Researcher: The surface this nanobody covers is mostly loops, with a little helix, on an NAD(P)-dependent oxidoreductase from Burkholderia cepacia.

The target sequence is MNWPLSDVSYADQLAHVIERAIAAVRKTGVPRLLMAGGCGSLWFSPGVTVLESGHWPEQAVPIATSHAKAFAALRASDINWTYFSPPMQIDPGVRTGKFRLGGDDLVVDEQGKSWVSFEDYAVALVGELEKPAHERARFTIGY

The starting binder is QVQLQESGGGLVQAGGSLRLSCAASGNISSDIVVGWYRQAPGKEREFVAAILKGDKTKYADSVKGRFTISRDNAKNTVYLQMNSLKPEDTAVYYCASGANKYWGQGTQVTVSS

Folding the sequences together gives this model.
Amino acid sequence: MNWPLSDVSYADQLAHVIERAIAAVRKTGVPRLLMAGGCGSLWFSPGVTVLESGHWPEQAVPIATSHAKAFAALRASDINWTYFSPPMQIDPGVRTGKFRLGGDDLVVDEQGKSWVSFEDYAVALVGELEKPAHERARFTIGY
Amino acid sequence: QVQLQESGGGLVQAGGSLRLSCAASGNISSDIVVGWYRQAPGKEREFVAAILKGDKTKYADSVKGRFTISRDNAKNTVYLQMNSLKPEDTAVYYCASGANKYWGQGTQVTVSS
Repeated sequence: MNWPLSDVSYADQLAHVIERAIAAVRKTGVPRLLMAGGCGSLWFSPGVTVLESGHWPEQAVPIATSHAKAFAALRASDINWTYFSPPMQIDPGVRTGKFRLGGDDLVVDEQGKSWVSFEDYAVALVGELEKPAHERARFTIGY
Repeated sequence: QVQLQESGGGLVQAGGSLRLSCAASGNISSDIVVGWYRQAPGKEREFVAAILKGDKTKYADSVKGRFTISRDNAKNTVYLQMNSLKPEDTAVYYCASGANKYWGQGTQVTVSS
């Protein structure tokens, strides 16, 4: 079966783009690269990633896989990277300013749900841009 | 709220077998990820095996081919069948669910040479 010329895996394309971005950062001396990425590489539980857990819809797995590959490329690099993983769900809501930040582990609320509002997600992203707290690290968010 | 209770640990000679059980008071059906972890004295707790959504399984490299995880939804119980046990498998074994929220109290497995 012949593949179309434009039918390169999205996961491979994003990984290639990130590798080029890493090289550009090294050449230009830009002090930081922050990527708002995916949650698939977060630990759902120790030893089991969100992607592995099976909670993603099948149609979203390729995109989640591409973000996990991009994270691996950043993590392997020597630049000053930051990777911001969303929770499993971001919903329309209000800005509360009351959320928790995590590292490599999925943040879940008292009901075991991983989520924040779009507004609070933006607060955390802008906050990290204004005052770096996660240099060469991944962080995440949840209520 | 889920309460978990491990059982089936004990003393066994190297090469022997044990079957651990993780009984739950709450739902641990095929939509719920359940994992087995172990902690040897003076070491950090480590991943052993998990049964995932749709009953897919994942194993740590050190136990692949020797351990088998399974689930009995009717009994609301997850099992860890441990074959070809080695002294290095000696540890307290824990089950966990709810994205690390719920843990059992552990069951001791001791493998003698």

Modeller: Every structure and verdict on binding here comes from prediction, not measurement. Numbering runs sequentially along each chain, without an antibody scheme. The binder lies across target F44 to V48 and E52 to H55, with CDR3 reaching toward E110.

Researcher: What happens with V33G in CDR1 and L52H in CDR2?

Modeller: The modelled interface deteriorates sharply. Binder V33 sits against target F44 and S53, and binder L52 against target V48, whereas the mutant has no reliable pose. Losing nonpolar packing is a plausible cause, but either edit could be responsible.

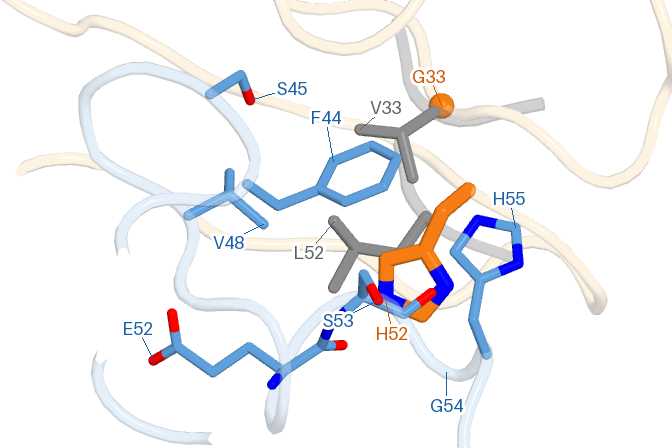
V33G and L52H, overlaid on the earlier pose near target F44, V48 and S53, with old side chains gray, new ones orange and target residues blue. Here and below, any dashes link polar atoms that lie close in one sampled model; the description keeps to bonds found in a majority of the models.

Researcher: And K58P, in CDR2?

Modeller: It is predicted to weaken binding greatly. The lysine forms a salt bridge with target E52 and a hydrogen bond to the target's G47 backbone. Proline lacks that charged tip and may also distort the binder's backbone. No dependable placement emerges.

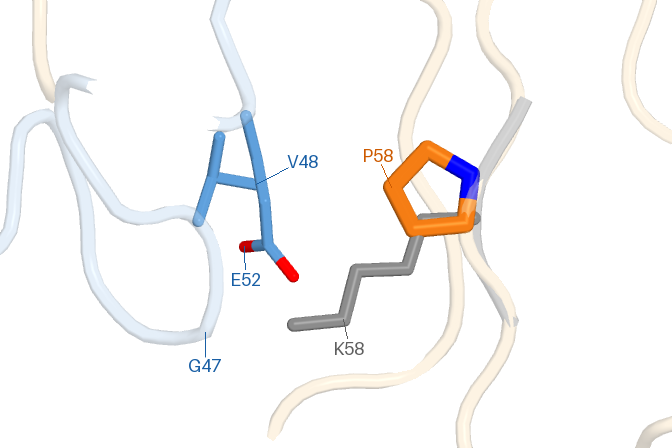
K58P, overlaid on the earlier pose beside target G47, V48 and E52.

Researcher: How about V33A with K53F, in CDR2?

Modeller: Predicted binding falls a long way, leaving the pose uncertain. Alanine offers target F44 less surface than valine. Phenylalanine puts a bulky ring where binder K53 lies along target G54 and H55 and pairs backbones with target S53. Their effects cannot be separated.

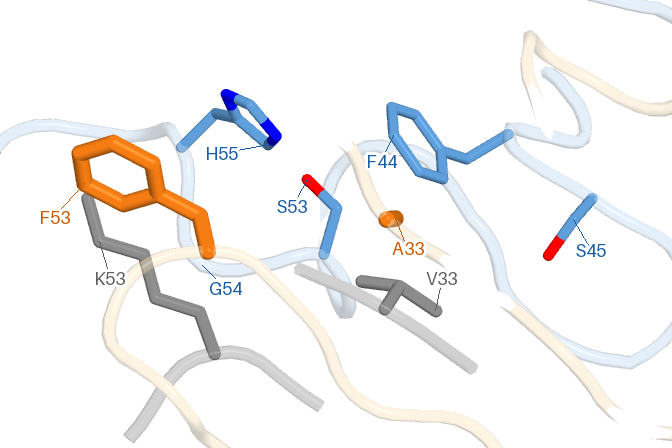
V33A and K53F near target F44, S53, G54 and H55.

Researcher: What does K101R do in CDR3?

Modeller: The modelled interface improves, making this the best design so far. Arginine keeps lysine's hydrogen bond to the target's E110 backbone and adds packing against V108, Q111 and G112. Its broad, flat guanidinium group probably covers this loop more fully.

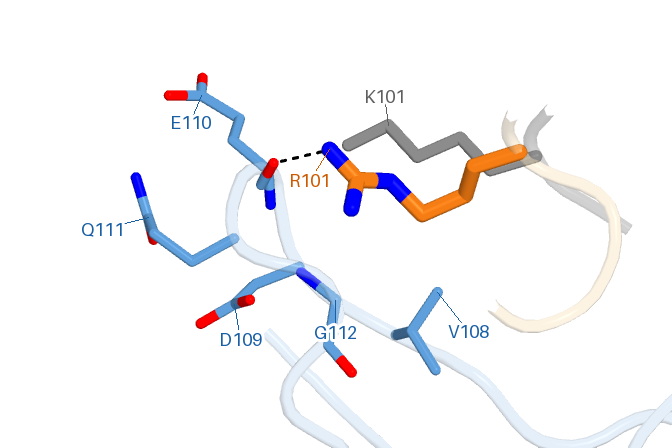
K101R beside target V108 to G112.

Researcher: With that arginine in place, what about L52E?

Modeller: The mutant is predicted to bind far more weakly and has no trustworthy pose. A carboxylate replaces leucine's nonpolar contact with target V48. Burying that charge is probably costly, especially near the target's own E52.

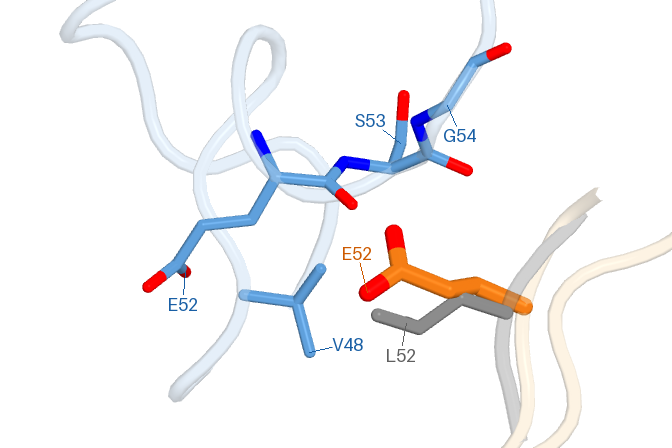
L52E, overlaid on the earlier pose near target V48, E52 and S53.

Researcher: And D31E, in CDR1?

Modeller: Predicted binding is essentially unchanged. Both acids only graze target H55, so the extra length seems to offer nothing. Aspartate stays.

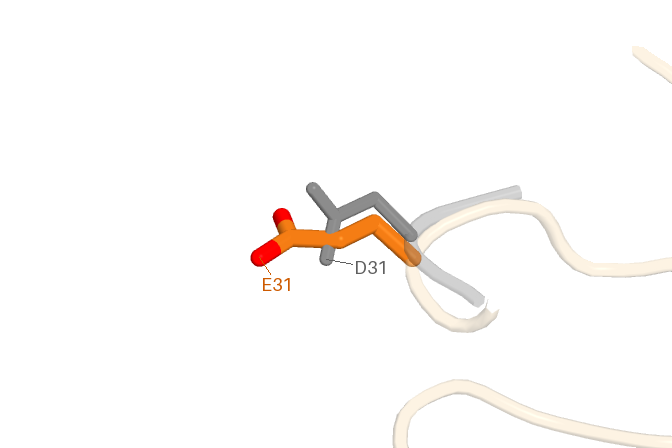
D31E, with no target residue close enough to be drawn.

Researcher: How does L52Y fare?

Modeller: The modelled interface deteriorates badly. Leucine's contact with target V48 gives way to an uncertain pose. Tyrosine has plenty of nonpolar surface, but its rigid ring may fit less well than a branched chain.

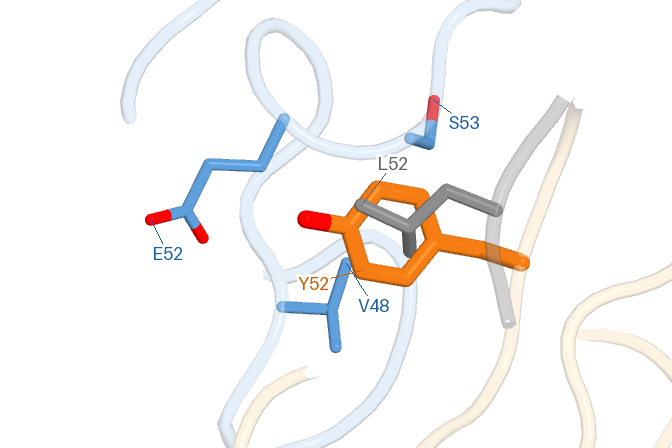
L52Y beside target V48, E52 and S53.

Researcher: What about K58H together with R101H?

Modeller: A large loss of binding is predicted, with no convincing pose. Histidine is shorter and mostly neutral, so it may reproduce neither binder K58's salt bridge to target E52 nor binder R101's reach to target V108 and E110. The shares are unknown.

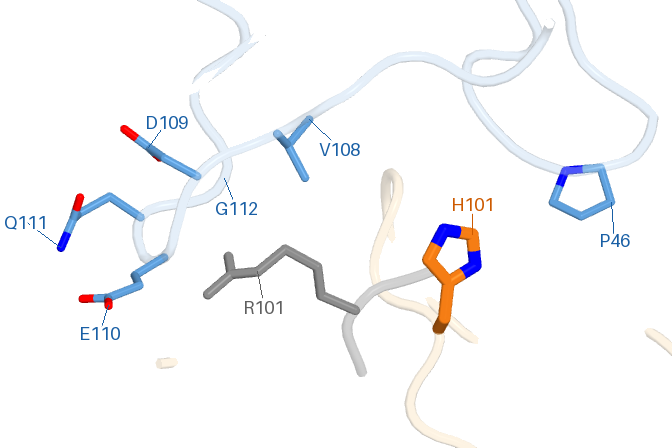
R101H, overlaid on the earlier pose near target P46 and V108 to G112.

Researcher: And L52R?

Modeller: It is expected to weaken binding severely, and the binder's placement becomes unreliable. Arginine might complement target E52, but it replaces leucine's packing on target V48. With either charge faring poorly, this spot seems to prefer a compact nonpolar group.

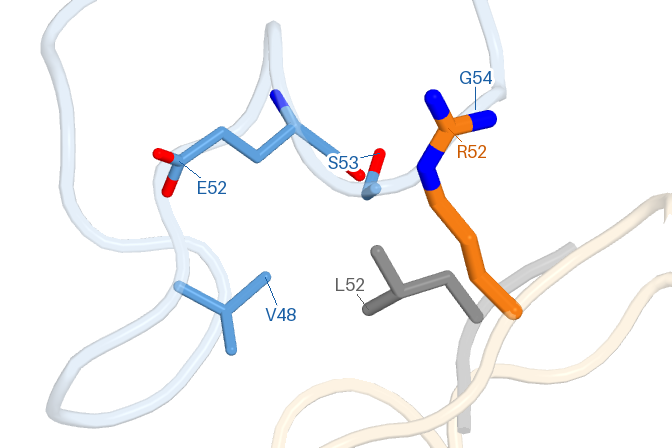
L52R near target V48, E52, S53 and G54.

Researcher: What comes of I32T in CDR1 with N100G in CDR3?

Modeller: The pair is predicted to strengthen binding and is carried forward. Neither residue at binder position 32 makes steady target contact. Glycine only brushes target S45 and P46, where asparagine packs, while binder D31 gains a backbone hydrogen bond to target H55. The binder may settle differently, though neither edit can be credited alone.

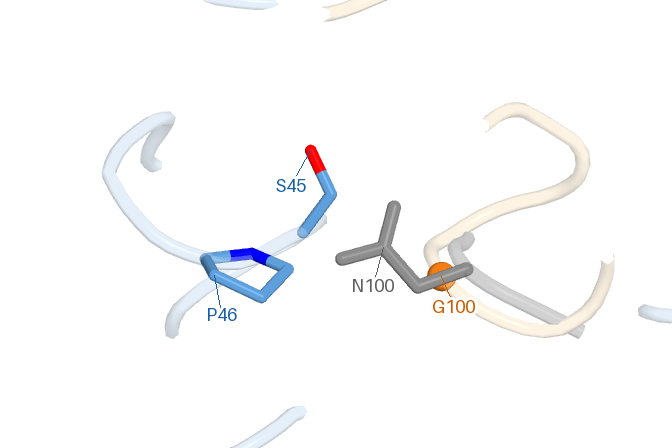
N100G beside target S45 and P46.

Researcher: From there, K53S and G100W?

Modeller: The modelled interface deteriorates. Serine retains lysine's contacts with target S53, G54 and H55. Tryptophan adds packing on target F44, S45, P46 and D105, plus a hydrogen bond to the F44 backbone, and binder R101 gains contacts at target D109 and E110. These gains leave the decline unexplained.

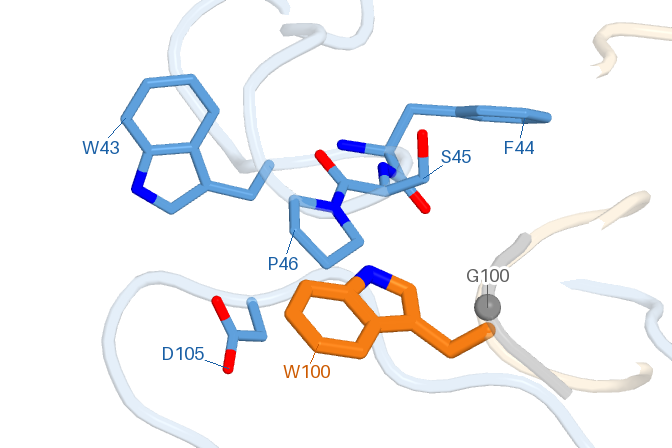
G100W near target F44, S45, P46 and D105.

Researcher: What does A99P do in CDR3?

Modeller: It improves the modelled interface and joins the best design so far. Proline keeps alanine's packing on target F44 and also reaches V108. Binder R101 now rests on target P46 and forms a salt bridge with D105. The ring may restrain CDR3 in a shape that suits both residues.

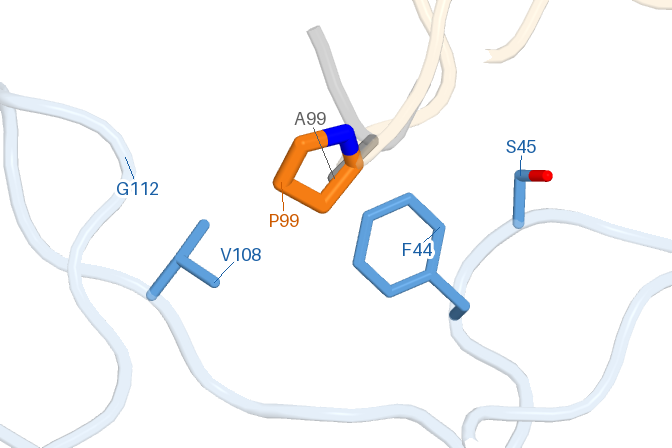
A99P near target F44, S45, V108 and G112.

Researcher: How about D31L with G98M, in CDR3?

Modeller: Predicted binding drops steeply. Leucine preserves the backbone hydrogen bond to target H55, and methionine packs against target F44 and S45, which glycine hardly meets. However, binder P99 trades target F44 and V108 for G112, and binder R101 leaves target P46 while bonding to the L106 backbone. Methionine may crowd the loop, but its effect is not isolated.

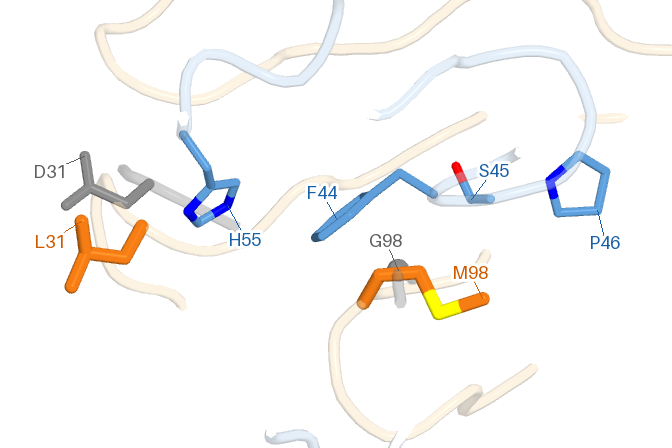
D31L and G98M near target F44, S45, P46 and H55.

Researcher: And L52Y on the present design?

Modeller: Binding is again predicted to weaken, though less drastically. Leucine here touches target V48 and S53, whereas tyrosine touches target V48 and E52. Binder K53 loses its backbone bond to target S53 and its packing on H55. The ring apparently displaces CDR2, and new packing by binder V33 and P99 does not compensate.

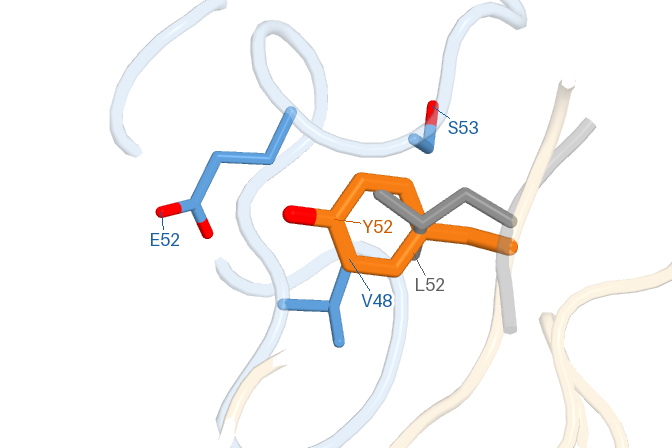
L52Y in the later design, beside target V48, E52 and S53.

Researcher: What about D31P with R101Y?

Modeller: The modelled interface deteriorates. Proline packs on target H55 but loses the backbone hydrogen bond. Tyrosine lies against target S45, P46 and D105, replacing arginine's salt bridge to D105 with a neutral hydrogen bond. Either loss could matter.

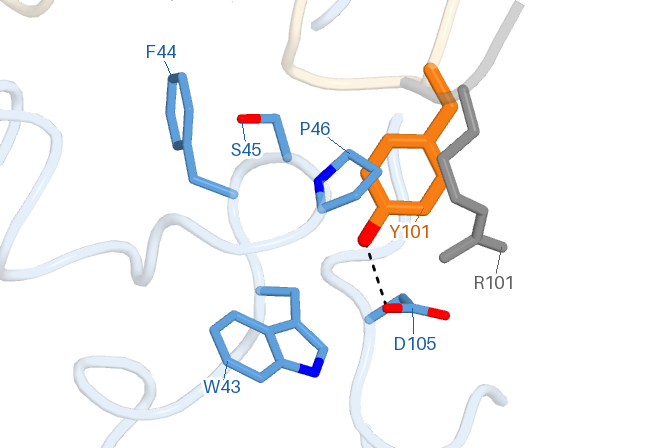
R101Y near target F44, S45, P46 and D105.

Researcher: Which design is best overall?

Modeller: The one carrying I32T, A99P, N100G and K101R. Its interface is confidently modelled, and it is predicted to bind far more strongly than the start.

Its sequence is QVQLQESGGGLVQAGGSLRLSCAASGNISSDTVVGWYRQAPGKEREFVAAILKGDKTKYADSVKGRFTISRDNAKNTVYLQMNSLKPEDTAVYYCASGPGRYWGQGTQVTVSS

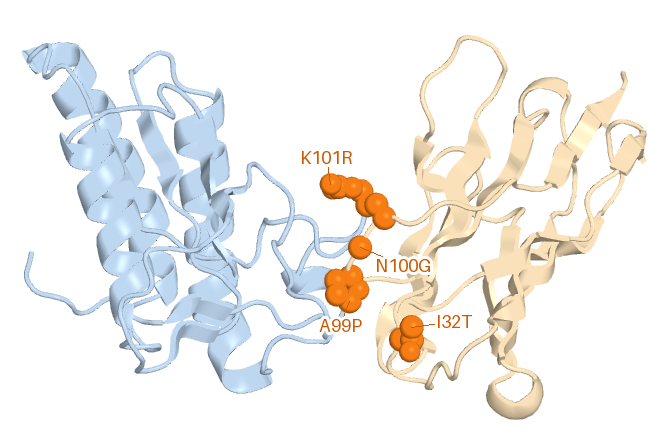
The whole final complex, target pale blue and binder pale orange, with side chains that differ from the start as orange spheres.

Researcher: So what does this target want from a binder?

Modeller: The predictions favor compact nonpolar side chains against target F44, V48 and V108, supplied by binder V33, L52 and P99. They favor long, positive side chains facing the acids: binder K58 for target E52, and binder R101 for target D105. Binder D31 and K53 add backbone hydrogen bonds to target H55 and S53. Framework Y37, F47 and W103 cover target P46 and G47, though no mutant tests them.

The clearest things to avoid are a charge or tyrosine at binder position 52 and proline at 58. Shrinking binder V33 or adding bulk at 98 or 100 also looks unfavorable, although that evidence comes only from paired edits. Above all, the predictions favor preserving the fit of neighboring residues over simply adding contacts.